Client: What surface of the target does this binder cover?

Consultant: A mostly helical patch, mixing charged and small nonpolar side chains, on a peptidoglycan-associated protein from Myxococcia. All structures and binding effects here are computed, and none is measured.

Client: These are the sequences.

Target: MSGSIQPRTLIALPLLAALIFSTGCPKKTADLELEAARAAMDEARKKKANDCAQETYQAAEAAIAEAKRLAEAGEIEDAKKKAGEAKALAEQAAAASRPGCDEKKTADDEGPKEKVTDATAANMNMKLGDAVGTIYFDYNDATIREDSKAVLSRVAEVMSKDQGLKVEVEGHCDVRGSTEYNLHLGERRARSVMKYLVAQGVEPKQVEIISYGEERPVDMGMSEEAHQRNRRAELKPQ

Starting minibinder, our initial reference: MTADEMIMRVLVLMVRHGLSPEAGARELIRLFREENGDDAEDELDAALREAAQDVADHLGPDAAEAFMRAYREELSR

Modelled complex:
């Protein structure tokens, strides 16, 4: 005996058909898919996924919001697809969560954290070399140059594989301009590097920034070559 | 949560999870208003313009234009 008695799922359709009827021809809706995504989000939240798998949970939230907008715009097939993506992300976030995963470890965490950081710093220095840990900028500019993106992507690849690895990004300027202006420009340079690393998979807590403005030159000369060497961000393993 | 943290979160969603530029702009607006209410619209505008530069750097100028267009559309609602 097959036990499939098909329930009427048309309750949602009649309600949405009333709305669609007032604006045009009745058509299918994304209500079932949106409800399934919301249910998966509720289950993920019960497992503390909003803390334990934040990035994946946040991606699911954004996908549900977009699916809802698509449904309201009448893009029903795209809304269903986006809601399915949201559901999958919510289930992934729930699977990555465990009871108590959001609690601070009660065991002392000073020892393992410190040792991992030291080993990771040495590994990054060996792979990157000292000359590769410096990012250069054009005059009065904090935009990541194209020739710096390969270096930063490699740094991000190393750091994303080991969350114990931390860096401080030091922003530097050449001597031209006021000290106050150069402190802000140095901060913008360091922040541009941090944003690039984070977008490539580095956790924000792995990166700290500081600006020295013009106060820590590597070349005291006044030539353009000296200025170029000073317009930089340095990545210092911590 | 600071504006820089919101920008970075949305940028990660766009770059690593394929969130569209349009959805990214709406998500930044949602996060910012949840944190600051509706009283900080000048700060919201500054955050969205800064984020658009980051979008251009990672996803190209067309994505940044789509991001800013969605922002302007949302403000006119």

What does arginine in place of the binder's Glu50 do to binding?

Consultant: Predicted binding weakens, with no reliable pose. Glu50, on helix 3, forms a salt bridge with the target's Lys195, so arginine probably turns attraction into repulsion.

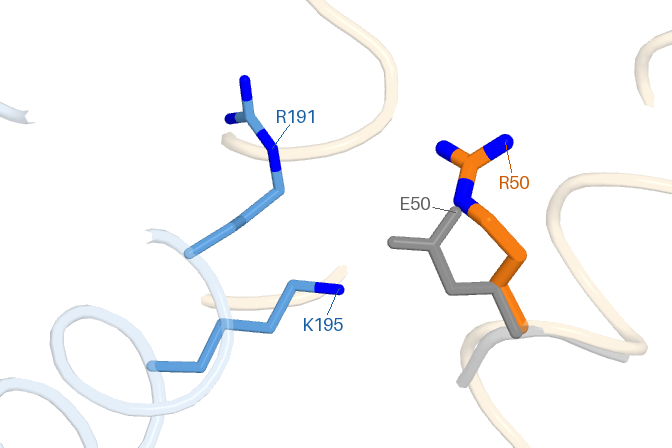
Arginine (orange) in place of Glu50 (gray), overlaid on the earlier pose, with target residues Arg191 and Lys195 (blue). Dashes in these pictures mark polar contacts in a single prediction; the text follows the consensus of the predictions, so the two can differ.

Client: Is aspartate in place of Glu27 a gain or a loss?

Consultant: A predicted loss, and the placement becomes uncertain. Glu27, on helix 2, rests against the target's Ala62. Aspartate keeps the charge but may be too short.

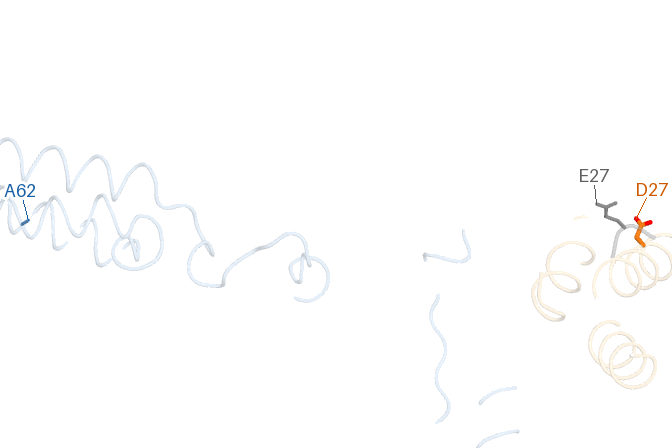
Aspartate in place of Glu27, with target Ala62.

Client: Does threonine in place of Glu27 push affinity up or down?

Consultant: Down, in the prediction, again without a dependable pose. Both replacements are shorter and less suited to a helix, so reach toward Ala62 or helix stability may matter.

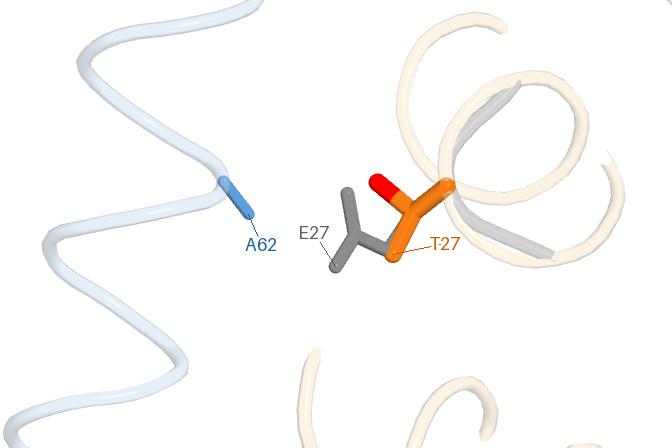
Threonine in place of Glu27, overlaid on the earlier pose, with target Ala62.

Client: Imagine alanine in place of Asp4. How does affinity compare?

Consultant: It is predicted lower than the reference, with the docking unresolved. Asp4, on helix 1, pairs with the target's Arg191, and alanine cannot supply that salt bridge.

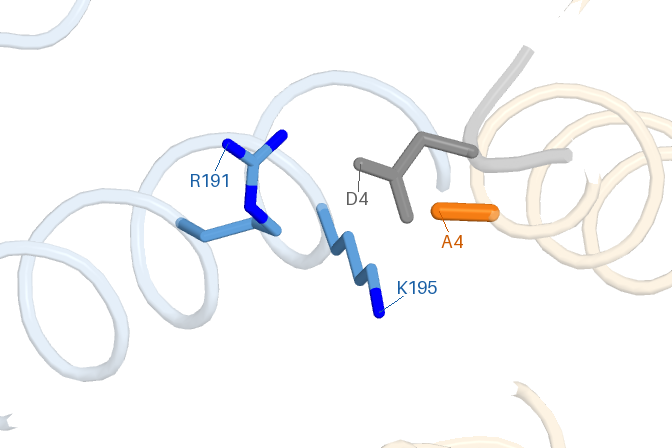
Alanine in place of Asp4, overlaid on the earlier pose, with target Arg191 and Lys195.

Client: What follows from asparagine in place of Leu19?

Consultant: Modelled binding weakens, and no clear pose emerges. This loop leucine covers the target's Ala62, whose methyl group presumably suits a nonpolar partner better than an amide.

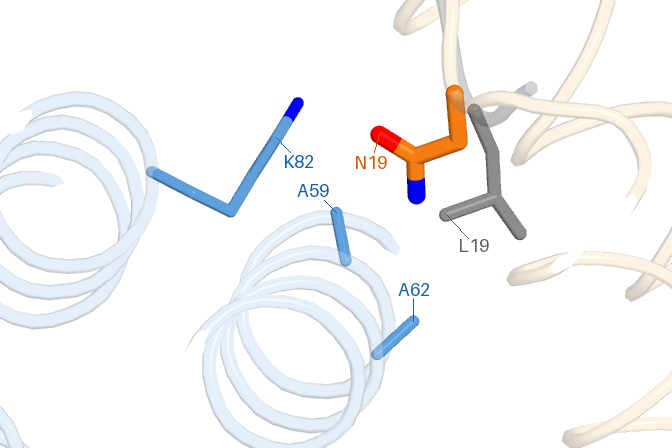
Asparagine in place of Leu19, overlaid on the earlier pose, with target Ala59, Ala62 and Lys82.

Client: Are asparagine, glutamate, methionine and phenylalanine in place of Leu13, Ser20, Ala23 and Arg26, respectively, a gain or a loss?

Consultant: A computed loss, with uncertain placement. In the reference, Leu13 on helix 1 touches the target's Gln58 and Ala59, while Ser20, in a loop, has no steady partner. On helix 2, Ala23 touches the target's Glu66 and Arg26 forms a salt bridge with it. Losing nonpolar contact or that bridge could hurt, but the swaps cannot be separated.

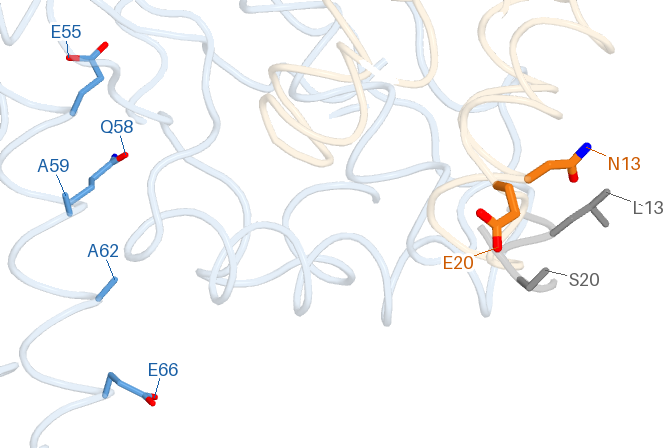
Asparagine and glutamate in place of Leu13 and Ser20, with target Glu55, Gln58, Ala59, Ala62 and Glu66.

Client: Which way does isoleucine in place of His58 move affinity?

Consultant: Sharply up, by prediction, and this mutant becomes the reference. On helix 3, histidine touches the target's Tyr196 and Ala199; isoleucine lies against Tyr196 and Lys195. A nonpolar side chain plausibly fits better between the aromatic ring and the lysine's hydrocarbon stem.

The binder's Asp57 also gains contact with the target's Ala142 and a backbone hydrogen bond to Ile144, while its Arg16 reaches Gln200. The binder's Met8 leaves Met194 and its Asp4 leaves Arg191, so that salt bridge appears dispensable in this pose.

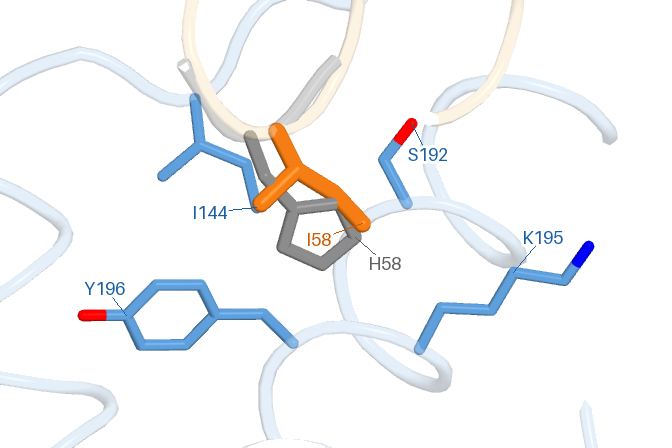
Isoleucine in place of His58, the old binder overlaid on the new pose, with target Ile144, Ser192, Lys195 and Tyr196.

Client: Suppose we put lysine, alanine, alanine and glutamine in place of Arg9, Leu13, Glu27 and Arg30. How does that compare?

Consultant: Predicted affinity is far lower, and the pose is unreliable. Arg9, on helix 1, hydrogen-bonds to the target's Gln58, and Arg30, on helix 2, only grazes Glu61 and Ala65. The alanines may strip away the cover that Leu13 and Glu27 give the target's Gln58, Ala59 and Ala62, though no swap is isolated.

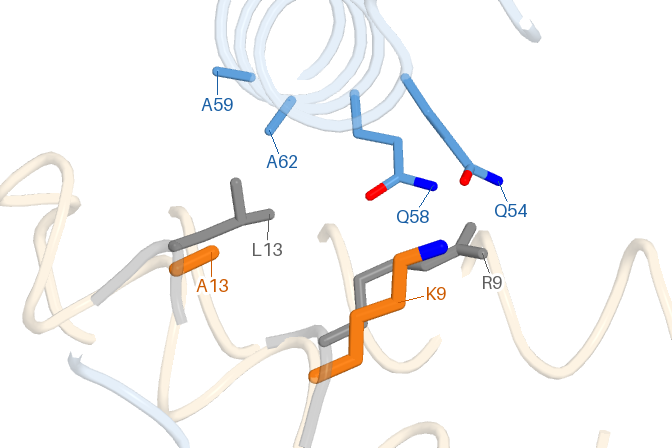
Alanine and lysine in place of Leu13 and Arg9, overlaid on the earlier pose, with target Gln54, Gln58, Ala59 and Ala62.

Client: What happens with tyrosine, isoleucine, phenylalanine and leucine in place of Met8, Arg26, Asp54 and Ile58?

Consultant: Modelled binding becomes much weaker, without a settled pose. Met8, on helix 1, nestles against the target's Lys195, Val198 and Ala199, where a ring may fit poorly. The mutant also gives up salt bridges from Arg26 to the target's Glu66 and from Asp54 to Lys195, and reshapes the contact with Tyr196. The cause remains ambiguous.

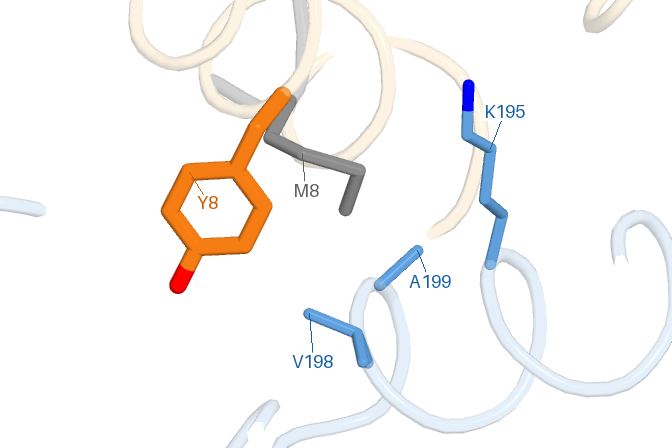
Tyrosine in place of Met8, overlaid on the earlier pose, with target Lys195, Val198 and Ala199.

Client: Do glutamate, leucine, lysine and isoleucine in place of Met8, Arg9, His17 and Glu27 amount to a gain or a loss?

Consultant: A large predicted loss, with no trustworthy placement. Glutamate brings charge toward the target's nonpolar Val198 and Ala199, and leucine cannot hydrogen-bond to Gln58. The mutant also replaces His17 on helix 1, which hydrogen-bonds to the target's Glu55, and alters the partner of Ala62. Any of these could contribute.

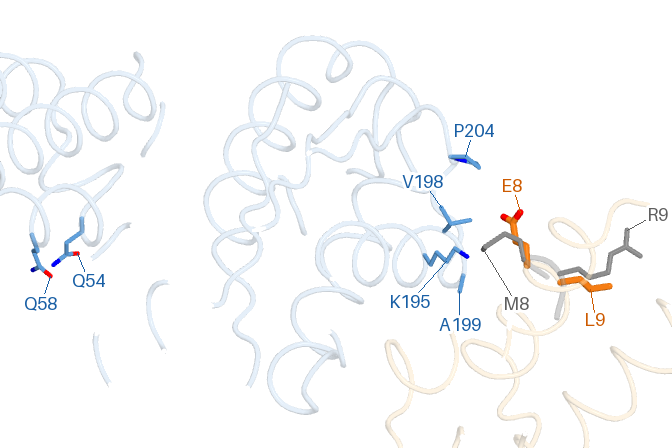
Glutamate and leucine in place of Met8 and Arg9, with target Gln54, Gln58, Lys195, Val198, Ala199 and Pro204.

Client: Does tyrosine in place of Asp54 send affinity up or down?

Consultant: Steeply down, as computed. This helix 3 position trades a salt bridge with the target's Lys195 for packing against Lys195 and Arg191. The binder's Asp4 picks up a bridge to Lys195, and its Ala23 leaves Glu66. I infer that neither the ring nor the substitute bridge makes up for an acid at position 54.

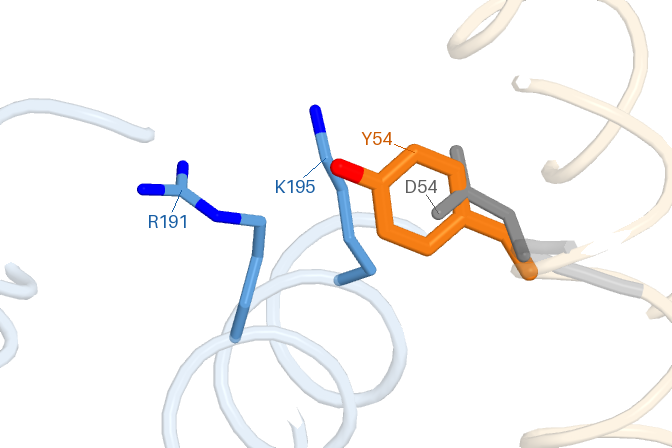
Tyrosine in place of Asp54, with target Arg191 and Lys195.

Client: Picture alanine, glutamate, arginine and leucine in place of Val12, Ala23, Asp45 and Ile58. How does affinity compare?

Consultant: It is predicted higher, and all four swaps enter the reference. Glu23 keeps contact with the target's Glu66 and adds a salt bridge to Lys82. Leu58 retains Lys195 and Tyr196. On helix 1, Ala12 still touches Ala199 but loses valine's contact with Glu55. Position 45, on helix 3, has no steady partner either way.

Elsewhere, the binder's Val15 reaches Tyr196 and its Arg16 hydrogen-bonds to the backbone of Gln200, while its Glu27 and Asp57 shed some contacts. The new bridge may help, but the credit belongs to the set.

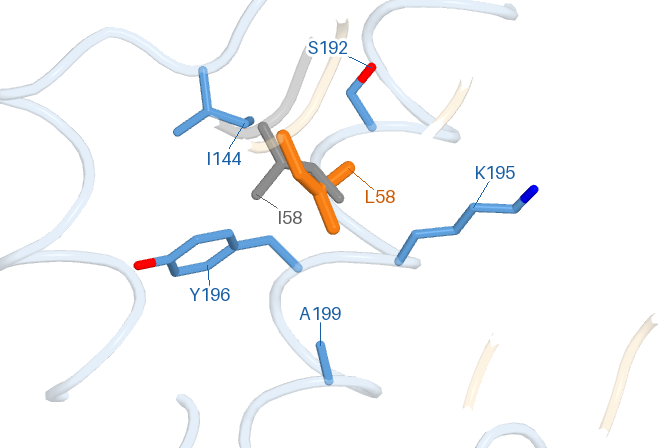
Leucine in place of Ile58, with target Ile144, Ser192, Lys195, Tyr196 and Ala199.

Client: What is the effect of methionine, histidine, valine and serine in place of Leu13, Glu27, Ala56 and Asp57?

Consultant: Predicted binding is much weaker, and the docking is unclear. In the reference, Leu13 touches the target's Glu55, Gln58 and Ala59, while Glu27 only brushes the surface. On helix 3, Ala56 and Asp57 make backbone hydrogen bonds with the target's Thr143 and Ile144. Serine forfeits Asp57's salt bridge to Arg188, and branched valine may strain the helix, but neither is tested alone.

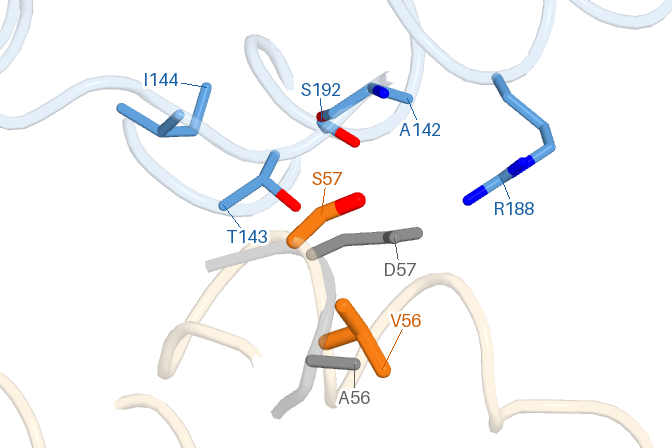
Serine and valine in place of Asp57 and Ala56, overlaid on the earlier pose, with target Ala142, Thr143, Ile144, Arg188 and Ser192.

Client: Is arginine in place of Ala56 a gain or a loss?

Consultant: A predicted gain, and it joins the reference. The backbone hydrogen bond to the target's Thr143 stays, while arginine adds another to Thr143 and a salt bridge with Asp141. Its length and positive charge seem to suit this loop.

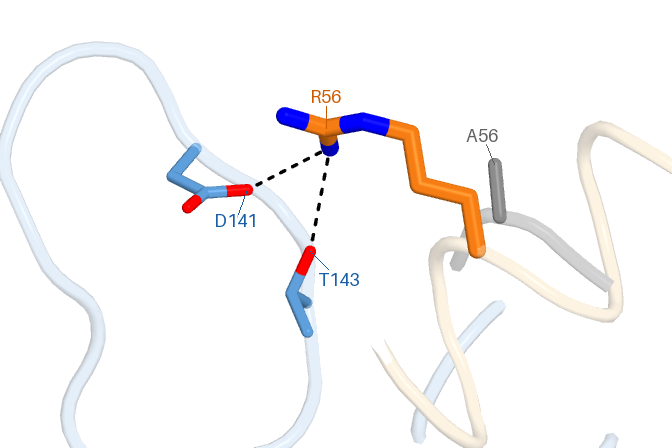
Arginine in place of Ala56, with target Asp141 and Thr143.

Client: Where do phenylalanine, isoleucine, isoleucine and tyrosine in place of Met8, Val15, Glu23 and Gly60 take affinity?

Consultant: Far down in the model, with no convincing pose. Larger side chains may crowd the target's surface around Ala199, which Met8 and Val15 touch from helix 1. The bridge from Glu23 to the target's Lys82 is forfeited, and tyrosine could strain the loop where Gly60 skims Thr143. Their separate effects are unknown.

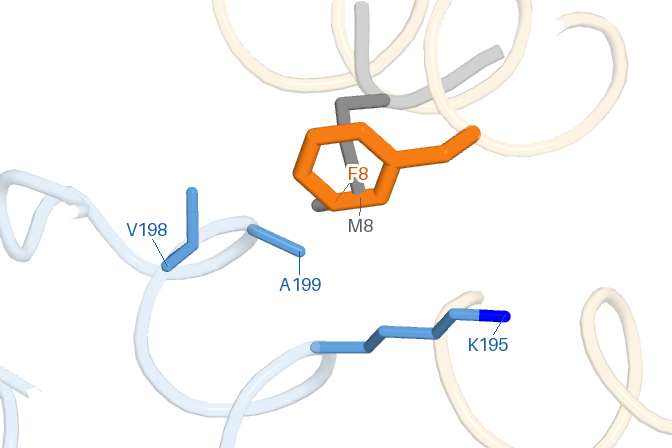
Phenylalanine in place of Met8, with target Lys195, Val198 and Ala199.

Client: Imagine phenylalanine in place of Leu31. How does that compare?

Consultant: Predicted affinity is roughly unchanged, so the reference stays. On helix 2, leucine grazes the target's Gln58 and phenylalanine grazes Glu61. A few other contacts shift, but the position seems too peripheral to matter much.

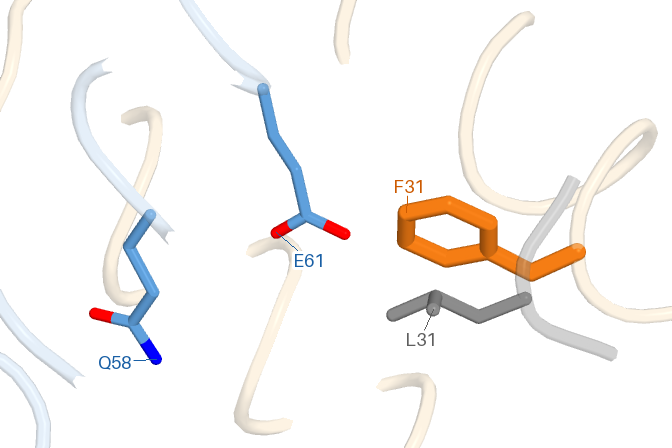
Phenylalanine in place of Leu31, with target Gln58 and Glu61.

Client: Which design comes out best?

Consultant: The one carrying Ala12, Glu23, Arg45, Arg56 and Leu58. It has a confidently modelled interface and is predicted to bind far better than the start.

Its sequence: MTADEMIMRVLALMVRHGLSPEEGARELIRLFREENGDDAEDELRAALREAAQDVRDLLGPDAAEAFMRAYREELSR

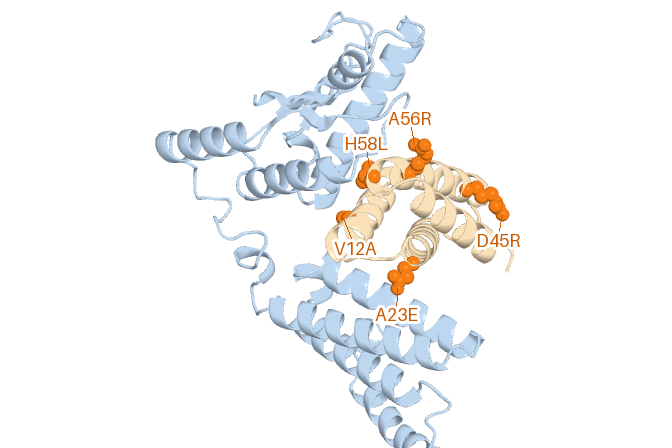
The final complex, with the target pale blue, the binder pale orange and side chains that differ from the start as orange spheres.

Client: So what does this target want from a binder?

Consultant: The predictions favor leucine or isoleucine at binder position 58, against the target's Lys195 and Tyr196, and a nonpolar residue at 19, over Ala62. The binder's Met8, Ala12 and Val15 cover the area around Ala199, and its Leu13 covers Ala59, though their individual worth is untested.

Around these, the predictions favor complementary charges, most clearly an acid at binder position 54 for Lys195 and arginine at 56 for Asp141. The best design also pairs its Arg16, Glu23, Arg26, Arg30 and Asp57 with the target's Glu55, Lys82, Glu66, Glu61 and Arg188, respectively.

They argue against a ring at binder position 54 and, on the starting design, a positive charge at 50, alanine at 4 or short side chains at 27. Every mutant replacing Met8 fares much worse in the predictions, but always alongside other swaps, so keeping it is only a precaution.